User: The target is a bacteriocin immunity protein from Bacillota: MNQDKKLALIEKVNGLLGDLNKTVETNNEVKTLIQTAYNSINKPEKTTQKYNEISDAIREMNGTFQEVALQKEYQFSPEQNDIINKLRTLSREPMSQKGIGTINGVVW

The starting nanobody, numbered sequentially, is: EVQLVESGGGLVQPGRSLTLSCAASGFTVDTYKMGWYRQAPGKQRELVAAIEFTFTTYADSVKGRFTISRDNAKNSIYLQMNSLRPEDTALYYCAARERGSEKNYWGQGTQVTVSS

Co-folded model of the target and the binder:
């Protein structure tokens, strides 16, 4: 994937995180989790590094969302679930672009 | 033409506050990633604070003391700097980056000096 496509994916993910963040109250733990995912993706300075952080950041956030929902600490709305599902789908693209992870012969 | 004009710097005593302003033209501030960077003599330019969408980001050294904000009506961003320390002394730059681009725009900078 070239730099323009990586940048477009990063911006699409950031937009969806922003949309999700708007739906959550300021003092809610879910908002903190969304901020953490955004920071993980955007802390690196280089486009390729940001791109490579997407899958882990979204997987960690969504995993914690599942725990919060199972413990009934937060009820996600249909709108929020739609955004979460879009983020999950987009988060798979960087994983496929990491390839097999064959650097030094290790398969990932 | 993208332009960024900083203001609000000055000489202040430790523990005091300053508000920096950055007026933007040539784009609307809510469509770009906006931020404040600073550079002290002999050091590399470092991120102080950034705002994109509803997210704000801060350097660890300024968390809890500095606040970035955006006013779309005035097409400006601000940096509220509280509890200033001598190590905050630097030239502060407003920065902007169009989403989907790697090109950064910089202002001329405004000097903040914190000294007894």
């Amino acid at each position: 994937m070239n730099q323009d496509k990586k940048l477009a994916l990063i911006e699409k993910v950031n937009g969806l995180l922003g949309d999700l963040n708007k739906t959550v109250e300021t003092n809610n733990e879910v908002k903190t989790l969304i901020q953490t995912a955004y920071n993980s993706i955007n802390k690196p300075e280089k486009t390729t590094q940001k791109y490579n952080e997407i899958s882990d950041a979204i997987r960690e956030m969504n995993g914690t969302f599942q725990e919060v929902a199972l413990q009934k600490e937060y009820q996600f709305s249909p709108e929020q679930n739609d955004i979460i599902n879009k983020l999950r789908t987009l988060s798979r693209e960087p994983m496929s672009q990491k390839g097999i992870g064959t650097i030094n012969g290790v398969v990932w | 033409e993208v332009q960024l004009v900083e203001s609000g710097g000055g000489l202040v005593q430790p523990g005091r506050s300053l508000t920096l302003s950055c007026a933007a033209s040539g784009f609307t501030v809510d469509t770009y990633k906006m931020g404040w960077y600073r550079q002290a003599p002999g050091k590399q330019r470092e991120l102080v604070a950034a705002i994109e969408f509803t997210f704000t980001t801060y350097a660890d050294s300024v968390k809890g003391r500095f606040t970035i904000s955006r006013d779309n009506a005035k097409n400006s961003i601000y940096l509220q700097m509280n509890s200033l320390r001598p190590e905050d002394t630097a030239l502060y730059y407003c920065a902007a980056r169009e989403r989907g681009s790697e090109k950064n725009y910089w202002g001329q900078g405004t000097q903040v000096t914190v000294s007894s």

Expert: All structures and binding effects here are predictions, with no binder made or measured.

User: What happens with binder glutamate 52 to leucine plus glutamate 102 to aspartate?

Expert: In CDR2, Glu52 hydrogen-bonds to target Tyr38 near the like-charged target Glu11; in CDR3, Glu102 hydrogen-bonds to target Thr47. The pair is expected to reduce affinity sharply. No reliable pose emerges, so contacts cannot explain why.

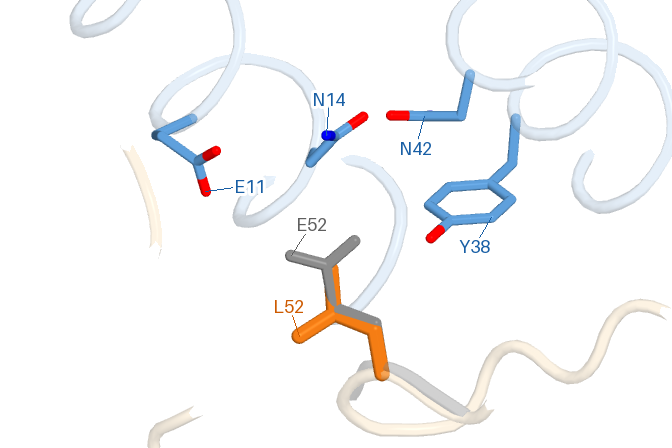
Glutamate 52 to leucine, overlaid on the parent's pose, with the old side chain gray, the new orange, and target residues including Glu11 and Tyr38 blue. Here and below, any dashes link polar atoms that lie close in one sampled model; the discussion ignores those that don't recur across predictions.

User: And glutamate 52 to aspartate alone?

Expert: Shortening this neighbor of target Tyr38 and Glu11 is expected to enhance affinity greatly, making this variant the parent. Asp52 stays near Glu11, keeps the hydrogen bond and now also rests against Tyr38. Binder Thr54 gains hydrogen bonds to target Asn21 and the Gly18 backbone, suggesting that the loop seats better.

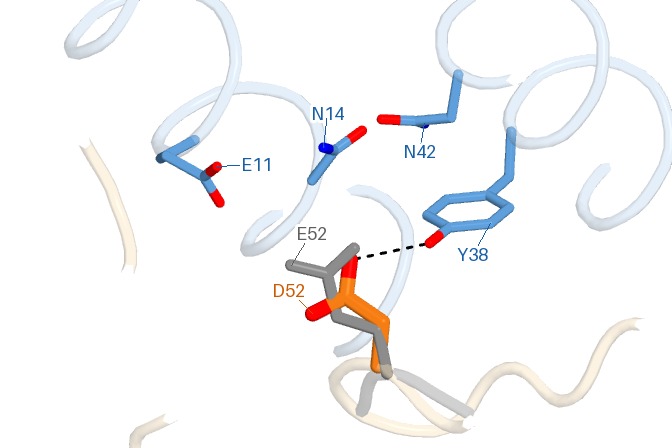
Glutamate 52 to aspartate, with target Glu11 and Tyr38.

User: What about glycine 100 to leucine?

Expert: Gly100 in CDR3 only grazes target Leu7 and Glu11. The variant is expected to be a stronger binder and becomes the parent. Leucine lies against target Ala8 and Glu11, and covering this helical surface probably outweighs a lost hydrogen bond between binder Glu102 and target Gln3.

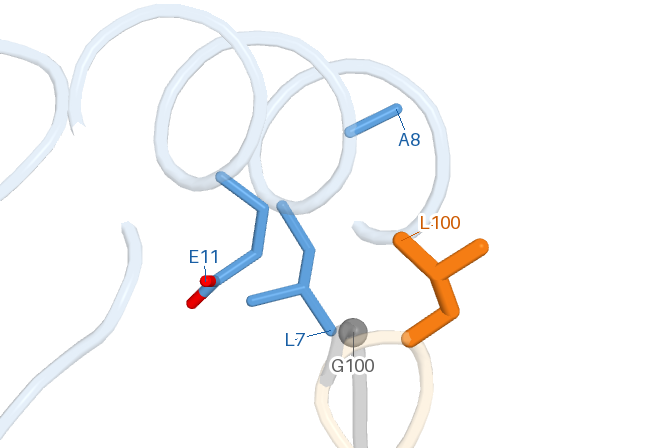
Glycine 100 to leucine, with target Leu7, Ala8 and Glu11.

User: How does threonine 57 to asparagine fare?

Expert: Thr57 in CDR2 brushes target Gln35, Tyr38 and Asn39. Affinity is expected to stay about the same, and the parent stands. Asparagine makes equally faint contacts, so neither side chain seems to contribute much.

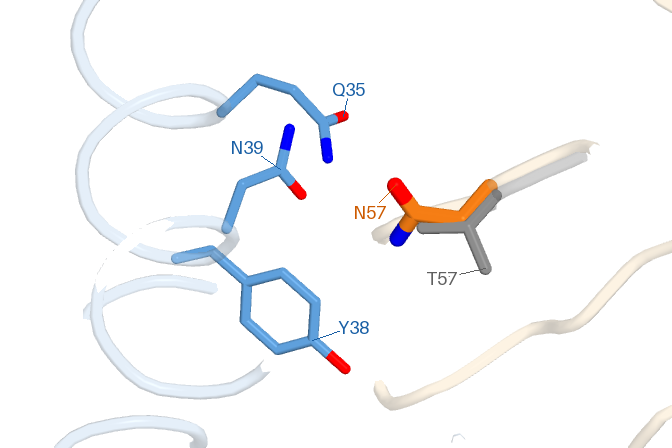
Threonine 57 to asparagine, with target Gln35, Tyr38 and Asn39.

User: And arginine 97 to tyrosine?

Expert: Arg97 in CDR3 leans on target Trp108. This mutation is expected to reduce affinity greatly. Tyrosine keeps that contact and hydrogen-bonds to the target Glu45 backbone, but binder Thr54 and Leu100 lose their packing against target Lys22 and Glu11, respectively. The new bond may come at the expense of fit elsewhere.

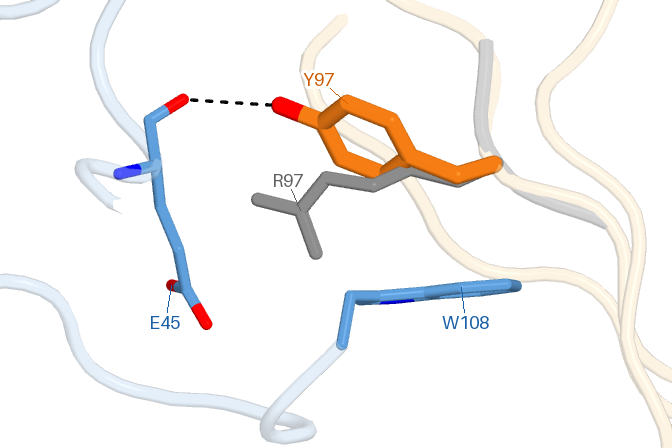
Arginine 97 to tyrosine, with target Glu45 and Trp108 and the parent overlaid on the new pose.

User: What does leucine 100 to threonine do?

Expert: Leu100 covers target Ala8 and Glu11. With threonine, the nanobody is expected to be a weaker binder. The new residue merely skims target Leu7 and, like glycine, probably lacks leucine's reach.

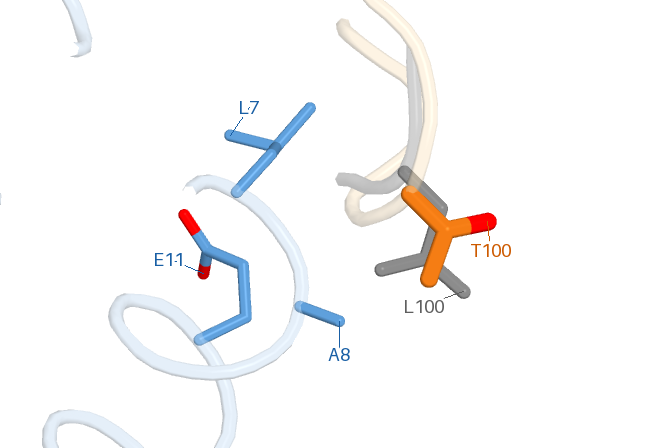
Leucine 100 to threonine, with target Leu7, Ala8 and Glu11.

User: What about phenylalanine 53 to tyrosine with serine 101 to threonine?

Expert: Phe53 in CDR2 lies over target Asn14 and Gly15, while Ser101 in CDR3 grazes target Leu7. Together the mutations are expected to enhance affinity, and both join the parent. Tyr53 keeps the packing and hydrogen-bonds to the side chain and backbone of target Glu11; Thr101 still only grazes Leu7. The added hydroxyl is a plausible cause, though neither mutation is isolated.

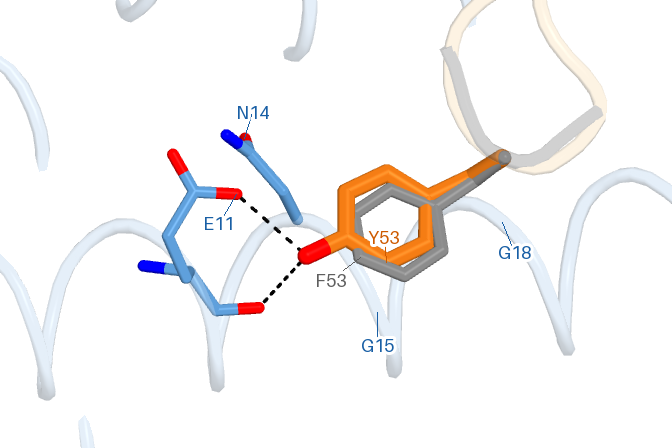
Phenylalanine 53 to tyrosine, with target Glu11, Asn14 and Gly15.

User: And alanine 95 to isoleucine with arginine 99 to asparagine?

Expert: Within CDR3, Ala95 touches target Trp108, and Arg99 lies along target Glu11, forming a salt bridge. This variant is expected to be a much weaker binder. Ile95 has no lasting contact, and the short, neutral Asn99 only brushes target Leu7. Either loss could be responsible.

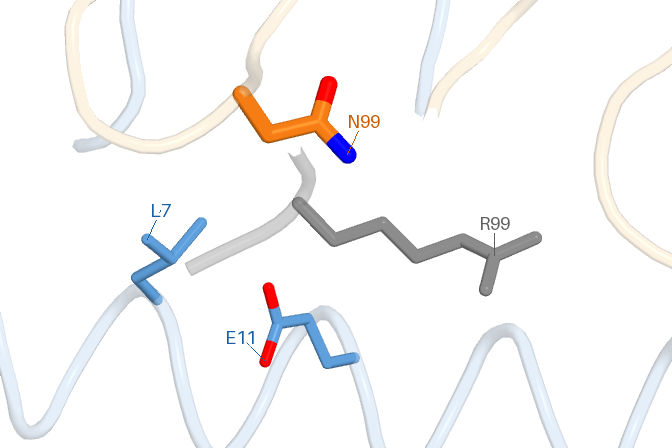
Arginine 99 to asparagine, with target Leu7 and Glu11.

User: What follows from tyrosine 53 to serine?

Expert: Tyr53 bonds to target Glu11 and covers Asn14 and Gly15. Replacing it is expected to reduce affinity sharply. Serine scarcely reaches target Gly18, and binder Thr54 loses its packing there and a hydrogen bond to target Asn21. Although binder Lys33 gains a salt bridge to Glu11, a hydroxyl apparently cannot stand in for the whole ring.

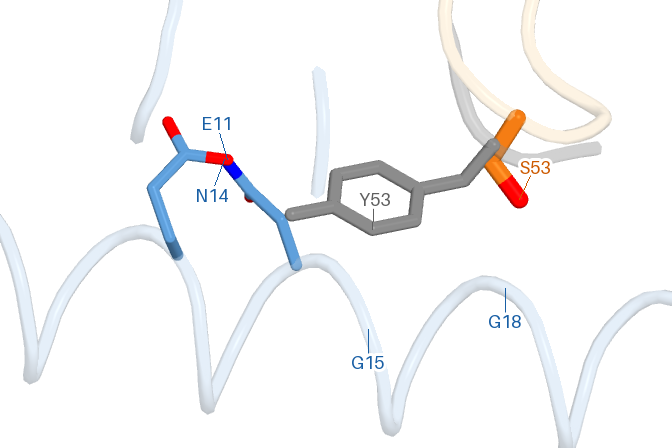
Tyrosine 53 to serine, with target Glu11, Asn14 and Gly18.

User: How about alanine 96 to tryptophan plus threonine 101 to valine?

Expert: These CDR3 residues lightly touch target Trp108 and Leu7, respectively. The result is expected to be a far weaker binder. Neither replacement holds a contact, the pose shifts, and binder Tyr53 loses its bonds to target Glu11. New contacts, including a salt bridge from binder Arg97 to target Glu45, seemingly cannot compensate.

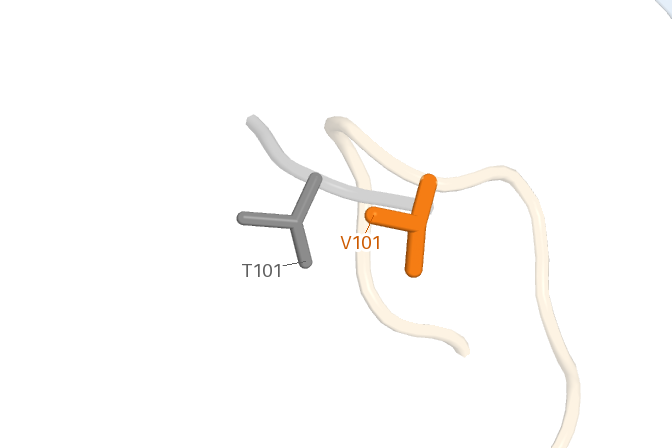
Threonine 101 to valine, with the parent overlaid on the new pose and no target residue close enough to draw.

User: And threonine 57 to tyrosine?

Expert: In this parent, Thr57 skims target Gln35 and Asn39. Tyrosine is expected to reduce affinity. The ring finds no stable partner, though losing such faint contacts hardly explains the drop.

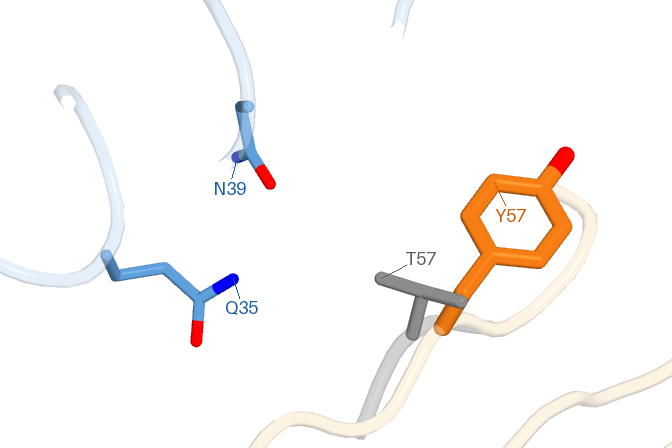
Threonine 57 to tyrosine, with target Gln35 and Asn39.

User: What about tyrosine 53 to arginine with arginine 99 to lysine?

Expert: Both engage target Glu11, Tyr53 through hydrogen bonds and Arg99 through a salt bridge. The combination is expected to reduce affinity greatly. Arg53 keeps the packing and backbone bond and forms its own salt bridge to Glu11, while Lys99 touches Glu11 without one. Binder Thr54 also loses packing against target Gly18. Geometry may matter beyond charge, but the two effects cannot be separated.

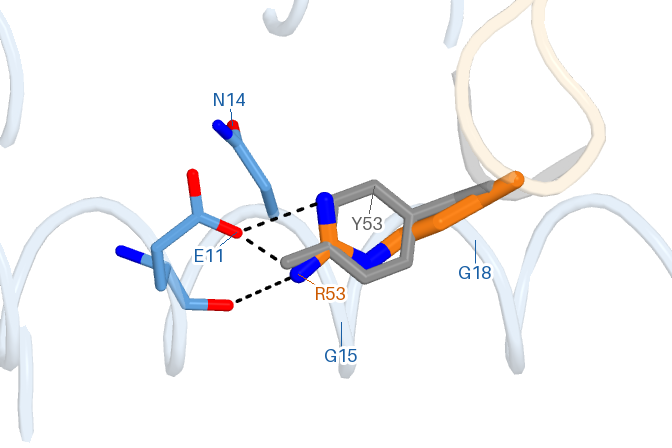
Tyrosine 53 to arginine, with target Glu11, Asn14 and Gly15.

User: How does lysine 33 to isoleucine fare?

Expert: Lys33 in CDR1 rests against target Trp108. The variant is expected to be a much weaker binder. Isoleucine loses that contact, the nanobody shifts, and binder Tyr53 no longer bonds to target Glu11. Lysine's long, flexible chain may help hold the orientation.

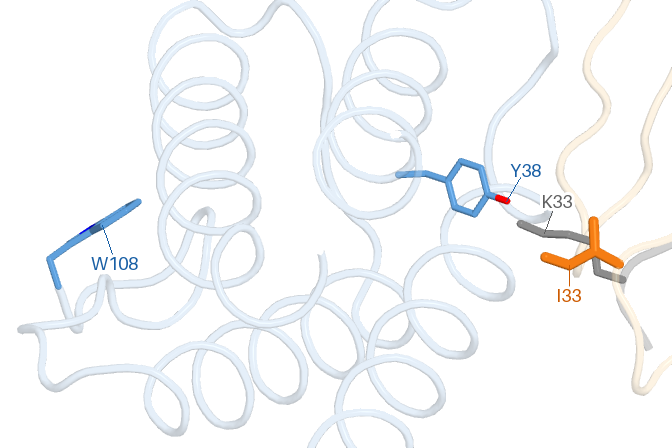
Lysine 33 to isoleucine, with target Tyr38 and Trp108.

User: And threonine 101 to valine with glutamate 102 to aspartate?

Expert: Thr101 grazes target Leu7, while Glu102 lies against it and hydrogen-bonds to target Thr47. Changing both is expected to reduce affinity steeply. Neither new residue keeps a contact, and the pose moves, costing target Glu11 its salt bridge with binder Arg99 and its backbone bond with binder Tyr53. Aspartate may be too short to reach Thr47, though valine could also contribute.

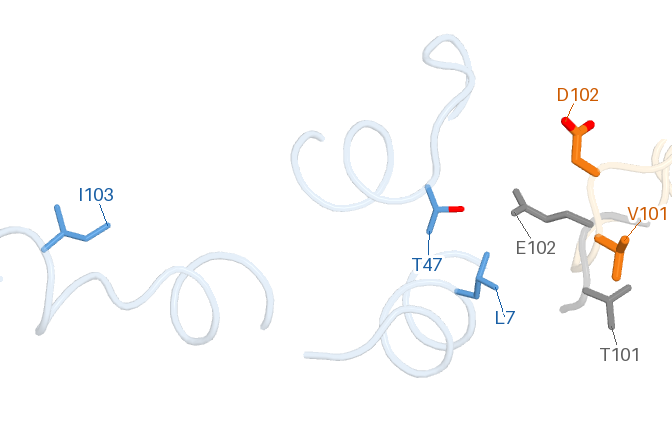
Threonine 101 to valine and glutamate 102 to aspartate, with target Leu7 and Thr47.

User: What about glycine 35 to methionine with threonine 56 to glutamate?

Expert: Gly35 in CDR1 brushes target Trp108, and Thr56 in CDR2 brushes target Gln35. Essentially no change in affinity is expected, so the parent stays. Met35 makes no persistent contact and Glu56 remains marginal, suggesting that little is gained or lost.

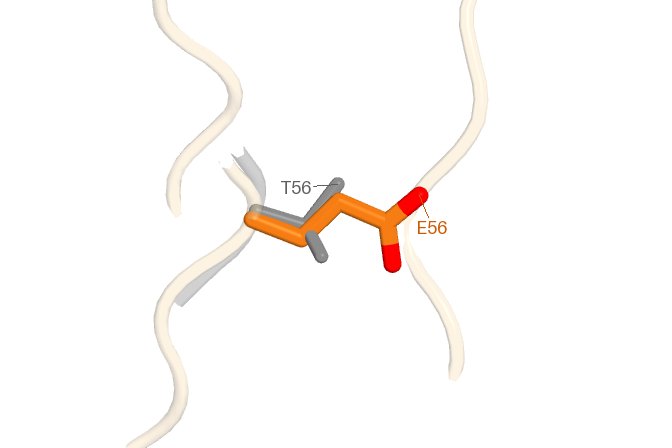
Threonine 56 to glutamate, with no target residue close enough to draw.

User: And alanine 96 to histidine?

Expert: Ala96 only just reaches target Trp108. With histidine, the nanobody is expected to be a far weaker binder. His96 holds no contact and the pose shifts, bringing binder Leu100 against target Leu7 but breaking binder Tyr53's bonds to target Glu11. The tryptophan variant behaves similarly, so bulk here probably disturbs how CDR3 sits.

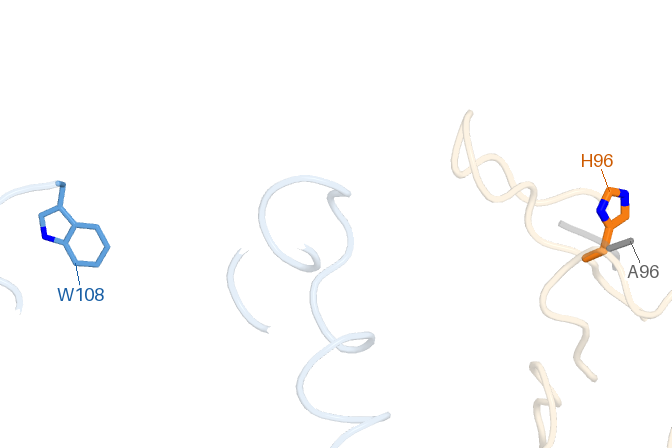
Alanine 96 to histidine, with target Trp108.

User: Which design comes out best, and what does this target want?

Expert: The best carries glutamate 52 to aspartate, phenylalanine 53 to tyrosine, glycine 100 to leucine and serine 101 to threonine. It has a confidently modelled interface and is expected to be a much stronger binder than the start.

Its sequence is: EVQLVESGGGLVQPGRSLTLSCAASGFTVDTYKMGWYRQAPGKQRELVAAIDYTFTTYADSVKGRFTISRDNAKNSIYLQMNSLRPEDTALYYCAARERLTEKNYWGQGTQVTVSS

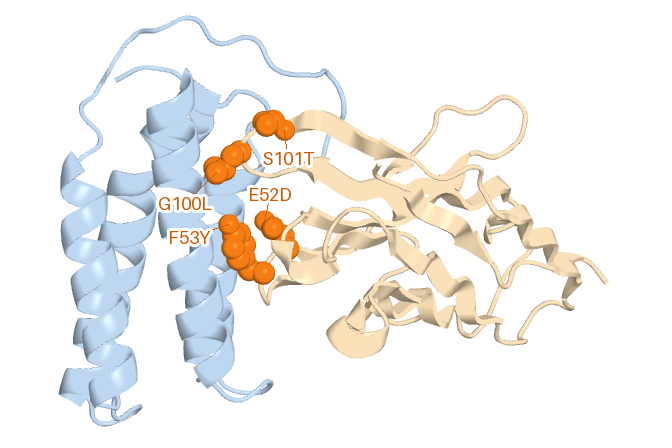
The final complex, with the target pale blue, the binder pale orange and the mutated side chains as orange spheres.

Along the target's helices, the predictions favor a closely seated CDR2: short Asp52 against target Tyr38, aromatic Tyr53 covering target Asn14 and Gly15 while bonding to Glu11, and polar Thr54 bonding to target Gly18 and Asn21. Binder Phe55, never varied, sets its ring against a patch including target Leu17, Ile34 and Tyr38.

In CDR3, they favor reach: Arg99 for a salt bridge to target Glu11, Leu100 for nonpolar packing against it, and Glu102, beside Thr101, for a hydrogen bond to target Thr47. Around target Trp108, they favor keeping the binder's long Lys33 and Arg97 and small Ala95, alongside framework Tyr37.

They disfavor bulk at binder position 96, tyrosine at 57 or 97, isoleucine at 33, and small side chains at 53 or 100. Even a new hydrogen bond or salt bridge tends to accompany weaker predicted binding when the established contacts around target Glu11 are lost.